Scientist: A lone methionine sits on a strand in this site, among hydrophobic and charged side chains. The target is the Actinomycetes pyridine nucleotide-disulfide oxidoreductase, dimerization domain protein.

Its sequence is: MVVDEYQRTSARNVFALGDVSSPYQLKHVANHEARVVQHNLLCDWDDTASMAVTDHRYVPAAVFTDPQLAAVGLTENEAVARGFDVCVAIQDYGDVGYGWAMEDTTGFLKLIAERGSGRLLGAHIMGHQASSIIQPLIQAMSFGLTAAEMARGQYWIHPALPEVVENALLNLR

The starting design, a 79-residue minibinder, is: QPDQARAEMANGSLEIEITRPNGSVQKAVIPFGDRISDLFDEVLSIKAKADGRIATVDLEFLDDGKLRKVPLKIKLAPQ

Colleague: The structures and outcomes here all come from prediction, and real binding may differ.

Scientist: The first step changes binder Pro31 to Met and Phe61 to Leu. The proline grazes target Val63, and the phenylalanine rests on target Met126. Which way would binding move?

Colleague: Downward, most likely, so the starting design remains the current lead. Met31 still only grazes Val63, Leu61 has no stable contact, and the binder shifts. Losing the ring's reach may matter, though either substitution could be responsible.

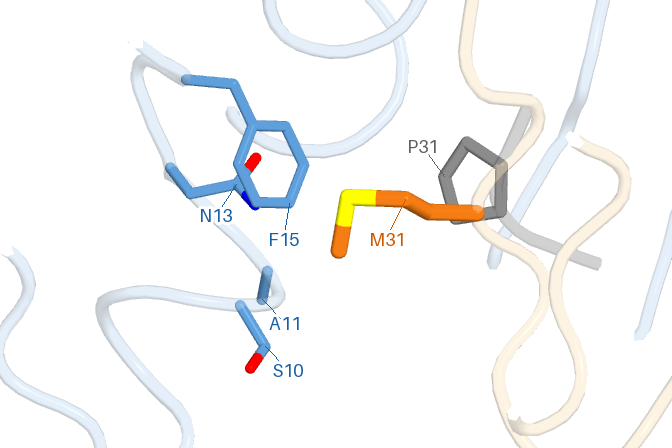
Pro31 to Met near target Ser10, Ala11, Asn13 and Phe15, with the old binder overlaid on the new pose, the old side chain gray, the new one orange and target residues blue. The close-ups each come from a single predicted structure, whose polar contacts are dashed; the text goes by what most predictions agree on, which may be fewer bonds.

Scientist: Take Asp63 to Leu with Asp64 to Arg, both in the binder. Asp63 touches target Phe108 and pairs with Lys110, while Asp64 touches target Ile90 near Glu76, a like charge. Should we expect improvement?

Colleague: Yes, improvement is expected, and this becomes the current lead. Leu63 lies against target Ile90 and Phe108. Arg64 forms a salt bridge with Glu76 and touches Val88 and Ile90. Added hydrophobic packing and turning repulsion into attraction probably outweigh the lost salt bridge.

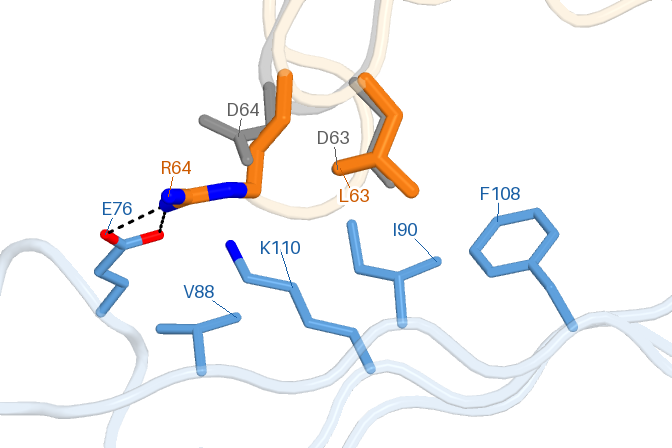
Asp63 to Leu and Asp64 to Arg, with target Glu76, Val88, Ile90, Phe108 and Lys110.

Scientist: Binder Leu39, on the first helix, contacts target Phe108 and His124, and binder Ile74 contacts target Thr65. Do Leu39 to Glu and Ile74 to Leu favour or disfavour binding?

Colleague: Neither, by prediction, so they are dropped. Glu39 gives up Phe108 but gains a salt bridge to target Lys110 and a hydrogen bond to His124, while Leu74 just brushes Thr65. The polar gains may offset the lost packing.

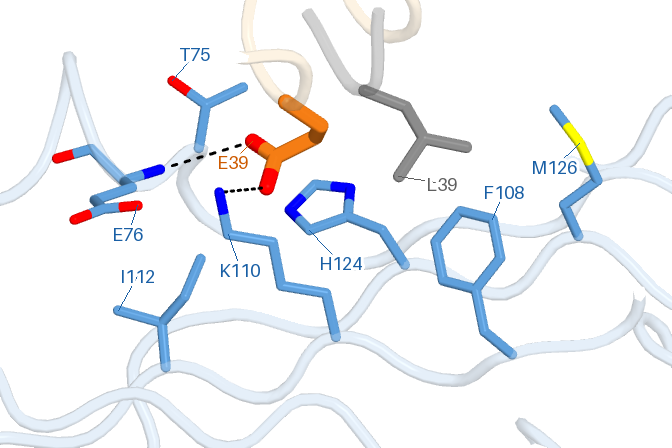
Leu39 to Glu, with target Phe108, Lys110, His124 and Met126.

Scientist: Binder Arg64 pairs with target Glu76, and binder Arg68 pairs with target Asp92 and leans on Phe108. Does a variant with Arg64 to Tyr and Arg68 to Ala enhance binding?

Colleague: No, predicted binding falls sharply, and the current lead stands. Tyr64 keeps only target Ile90, and Ala68 has no lasting contact. Removing two salt bridges together is the likely cause.

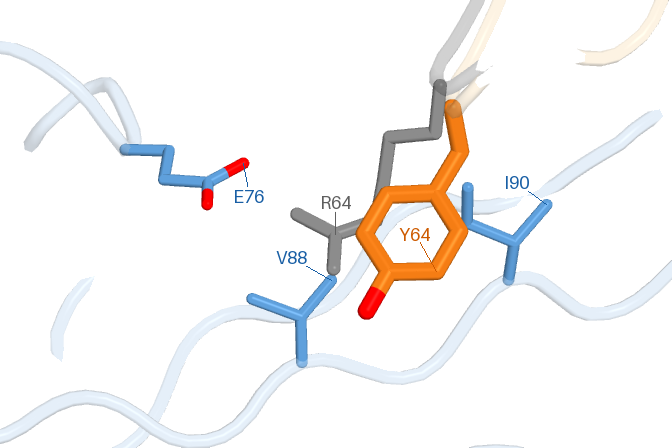
Arg64 to Tyr, with target Glu76, Val88 and Ile90.

Scientist: Suppose the current lead acquires Asp38 to Ser and Lys75 to Arg. Binder Asp38 hydrogen-bonds to target Thr75, while binder Lys75 has no regular partner. Where does binding go?

Colleague: Upward, most likely, and both carry forward. Ser38 nestles against target Thr75 and His124, with a backbone hydrogen bond to Lys110. Arg75 also lacks a partner. A small, neutral residue may fit better at 38, but this step cannot separate the two substitutions.

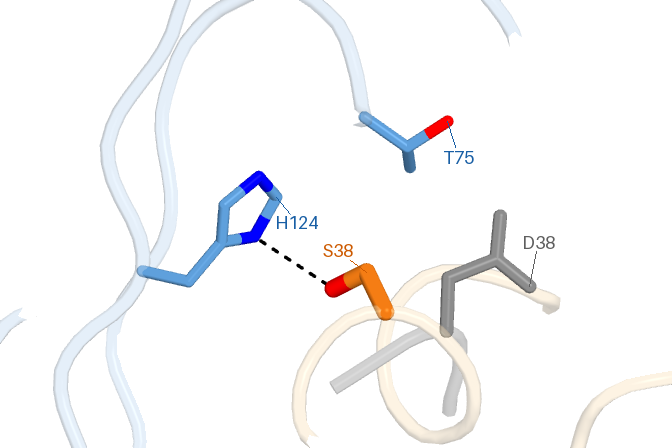
Asp38 to Ser, with target Thr75 and His124.

Scientist: Binder Leu39 now touches target Phe108, His124 and Met126. If we introduce Leu39 to Lys, should the binder improve?

Colleague: No, expect a decline, so leucine stays. Lys39 keeps those neighbours, adds target Ile125 and hydrogen-bonds to the backbone of Ala70. Even so, tucking a positive charge into this largely hydrophobic patch, without an acidic partner, is probably costly.

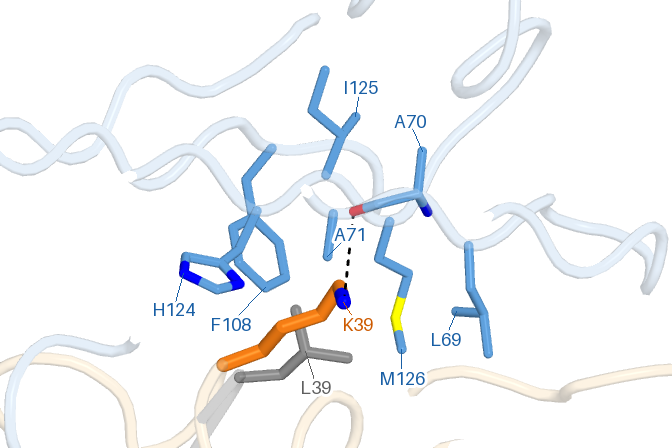
Leu39 to Lys, with target Ala70, Phe108, His124, Ile125 and Met126.

Scientist: Binder Ser38 has its contacts with target Thr75, His124 and Lys110. Is Ser38 to Ile favourable or unfavourable?

Colleague: Unfavourable in the model, and serine is kept. Ile38 holds only Thr75, and binder Leu39 loses target Phe108. The branched side chain may keep the helix from settling as closely.

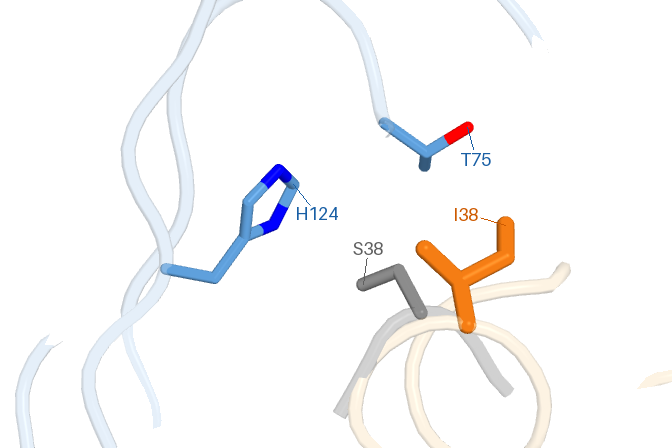
Ser38 to Ile, with target Thr75 and His124.

Scientist: Consider Ser38 to Arg with Arg64 to Phe, replacing that same binder serine and the partner of target Glu76. Is binding enhanced?

Colleague: No, it is predicted to be much weaker, and neither is kept. Arg38 touches only target Thr75. Phe64 still covers target Val88 and Ile90 but cannot pair with Glu76. Both extra bulk at 38 and lost charge at 64 plausibly contribute.

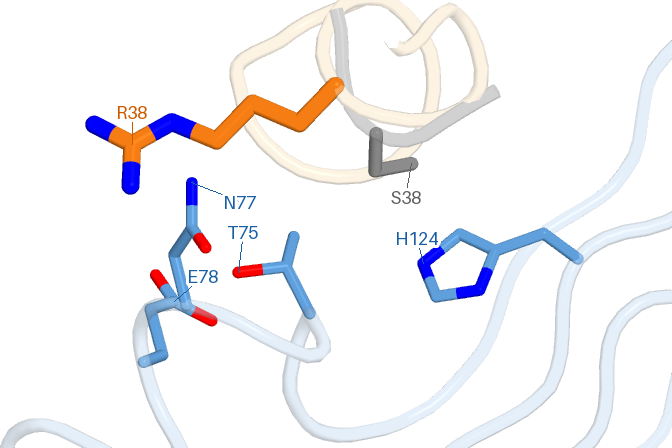
Ser38 to Arg, with target Thr75, Asn77, Glu78 and His124.

Scientist: Binder Phe32, in a loop, spreads over target Ala61, Val63, Leu69, Ala70 and Ala71. Binder Val70 meets target Pro67, Thr106 and Met126. How would binding move with Phe32 to Asn and Val70 to Leu?

Colleague: Steeply downward, most likely, so the current lead holds. Asn32 merely skims Ala61, while Leu70 keeps Pro67 and Met126. Binder Lys66 also loses its salt bridge to target Asp92. Uncovering the hydrophobic patch is a plausible cause, though the pair leaves that unproven.

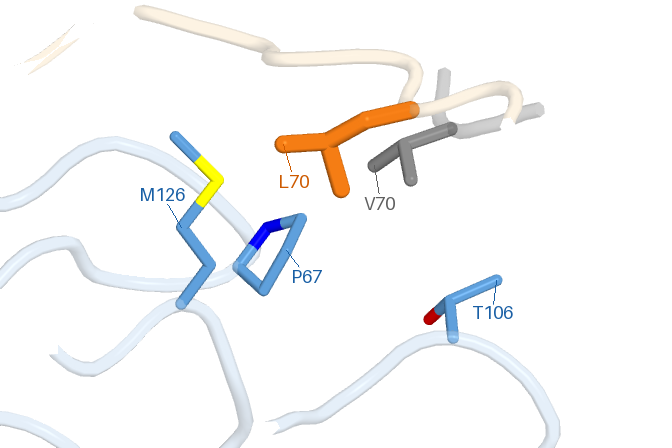
Val70 to Leu, with target Pro67, Thr106 and Met126.

Scientist: What about Leu39 to Arg with Lys69 to Glu? The binder's leucine sits on target Phe108, His124 and Met126, and its lysine hardly reaches target Thr106. Should we expect a gain?

Colleague: No, a decline is expected, and both are discarded. Arg39 retains only His124, and Glu69 stays marginal. As with lysine, a positive charge seems ill suited to position 39, although Glu69 may share the blame.

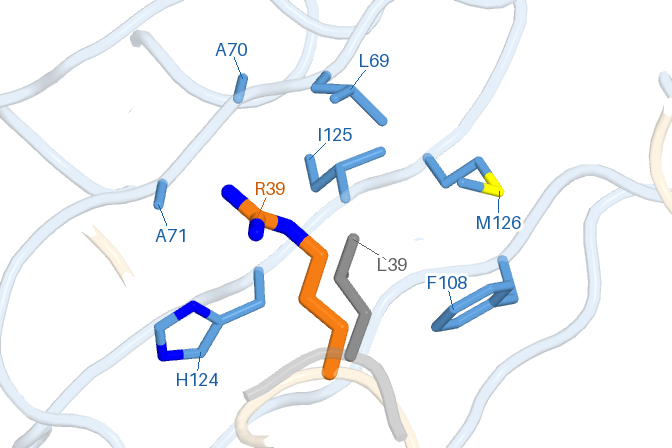
Leu39 to Arg, with target Leu69, Phe108, His124 and Met126.

Scientist: Binder Pro71 only brushes target Asp66 and Pro67. Does Pro71 to Met help or hinder?

Colleague: Neither, as modelled, so proline remains. Met71 is just as peripheral, which probably explains the indifference, even though a few contacts lapse elsewhere.

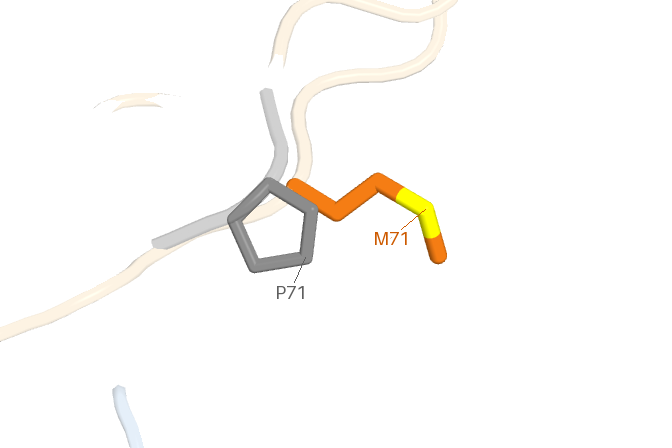
Pro71 to Met, with no target residue close enough to be drawn.

Scientist: Take Leu39 to Ile and Arg68 to Lys. The binder's leucine has its three target neighbours, and its arginine pairs with target Asp92 and touches Phe108. Does this variant bind better?

Colleague: No, predicted binding is essentially unaltered, and the current lead stays. Ile39 keeps target Phe108 and His124, and Lys68 keeps the salt bridge but not Phe108. Preserving hydrophobicity at one position and charge at the other appears sufficient.

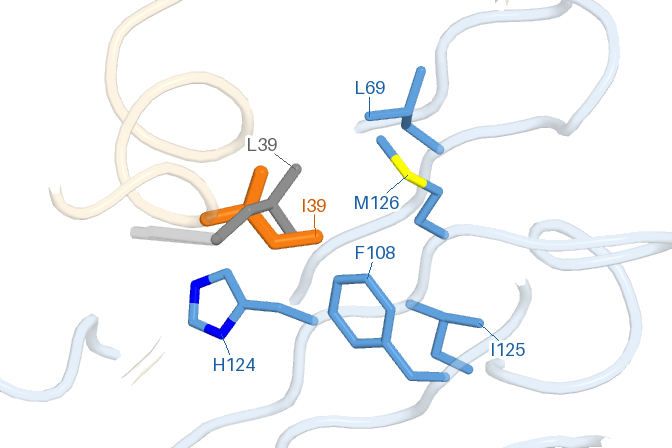
Leu39 to Ile, with target Leu69, Phe108, His124 and Met126.

Scientist: Binder Leu72, on a strand, lies against target Thr65 and Pro67. With Leu72 to Phe, which direction would binding take?

Colleague: Upward, most likely, making this the current lead. Phe72 keeps Pro67 and trades Thr65 for target Leu69 and Met126. Binder Arg35 gains a hydrogen bond to the backbone of target Val59, while Ser38 loses its bond to target Lys110. The larger ring probably fills the hydrophobic surface better.

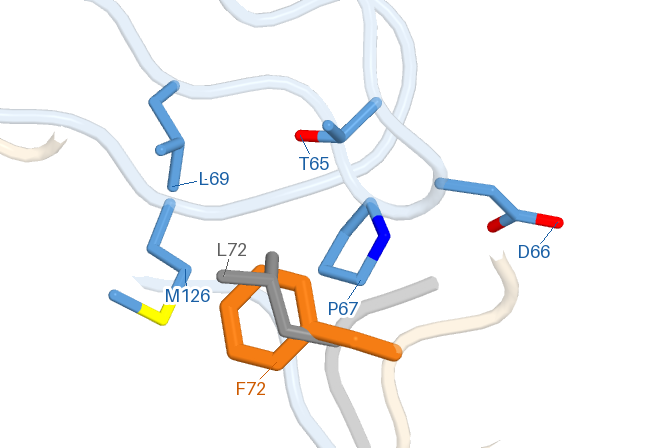
Leu72 to Phe, with target Thr65, Pro67, Leu69 and Met126.

Scientist: Binder Lys73 touches target Asp66, and their backbones share a hydrogen bond. Should Lys73 to His bring improvement?

Colleague: No meaningful change is expected, so lysine stays. His73 makes the same contacts, presumably because a bond between backbones depends little on the side chain.

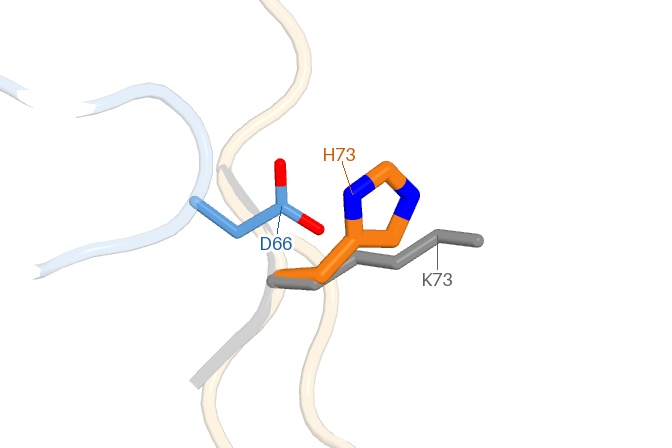
Lys73 to His, with target Asp66.

Scientist: Binder Phe61 now rests on target Phe108 and Met126. Does Phe61 to Tyr favour or disfavour binding?

Colleague: It is predicted to disfavour binding and is not adopted. Tyr61 touches the same two residues, so its contacts do not explain the decline. The added hydroxyl may be poorly accommodated in these nonpolar surroundings.

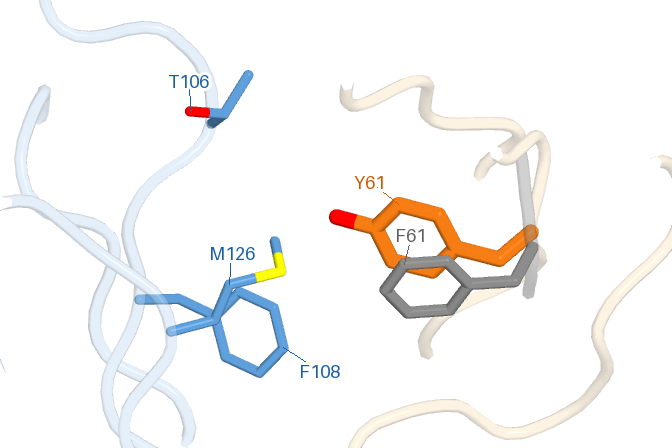
Phe61 to Tyr, with target Thr106, Phe108 and Met126.

Scientist: Binder Asn11 sits in a loop with no consistent target contact. Does Asn11 to Asp enhance binding?

Colleague: No, computed binding is about the same, and asparagine remains. Asp11 also stays clear of the target, so its charge probably has little to act on.

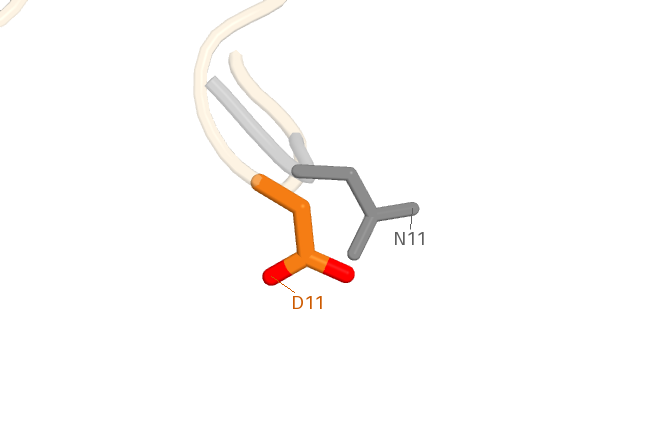
Asn11 to Asp, with no target residue near enough to be shown.

Scientist: Which design comes out best overall?

Colleague: The one carrying Asp38 to Ser, Asp63 to Leu, Asp64 to Arg, Leu72 to Phe and Lys75 to Arg. It is predicted to bind far better than the start, with a confidently modelled interface.

Its sequence is: QPDQARAEMANGSLEIEITRPNGSVQKAVIPFGDRISSLFDEVLSIKAKADGRIATVDLEFLLRGKLRKVPFKIRLAPQ

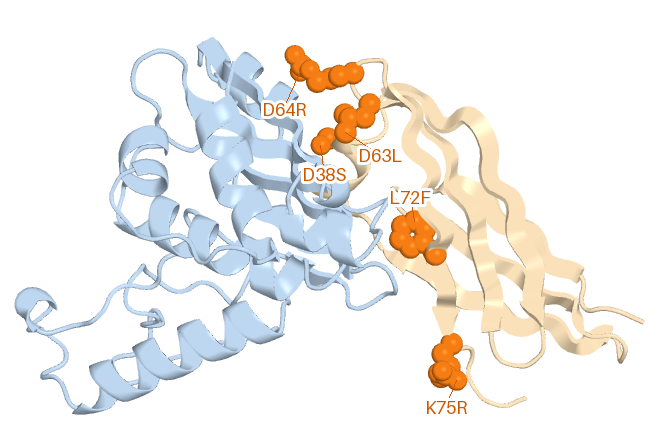
The whole final complex, with the target pale blue, the binder pale orange and side chains that differ from the start as orange spheres.

Scientist: So what does this target want from a binder?

Colleague: The predictions favour hydrophobic cover over target Pro67, Leu69, Ile90, Phe108 and Met126, supplied by phenylalanines at binder 32, 61 and 72, leucine at 63 and valine at 70. Around that, they favour positive charges facing the target's acids, with binder Arg64 at Glu76, and Lys66 and arginine or lysine 68 at Asp92. Binder 38 does best as a small serine, and 39 suits leucine or isoleucine, with glutamate apparently tolerated. Binder 73 seems to contribute through its backbone.

They disfavour positive charge at binder 39, bulk at 38, tyrosine at 61 and, judging from paired substitutions, leucine at 61, asparagine at 32 or losing the arginine at 64.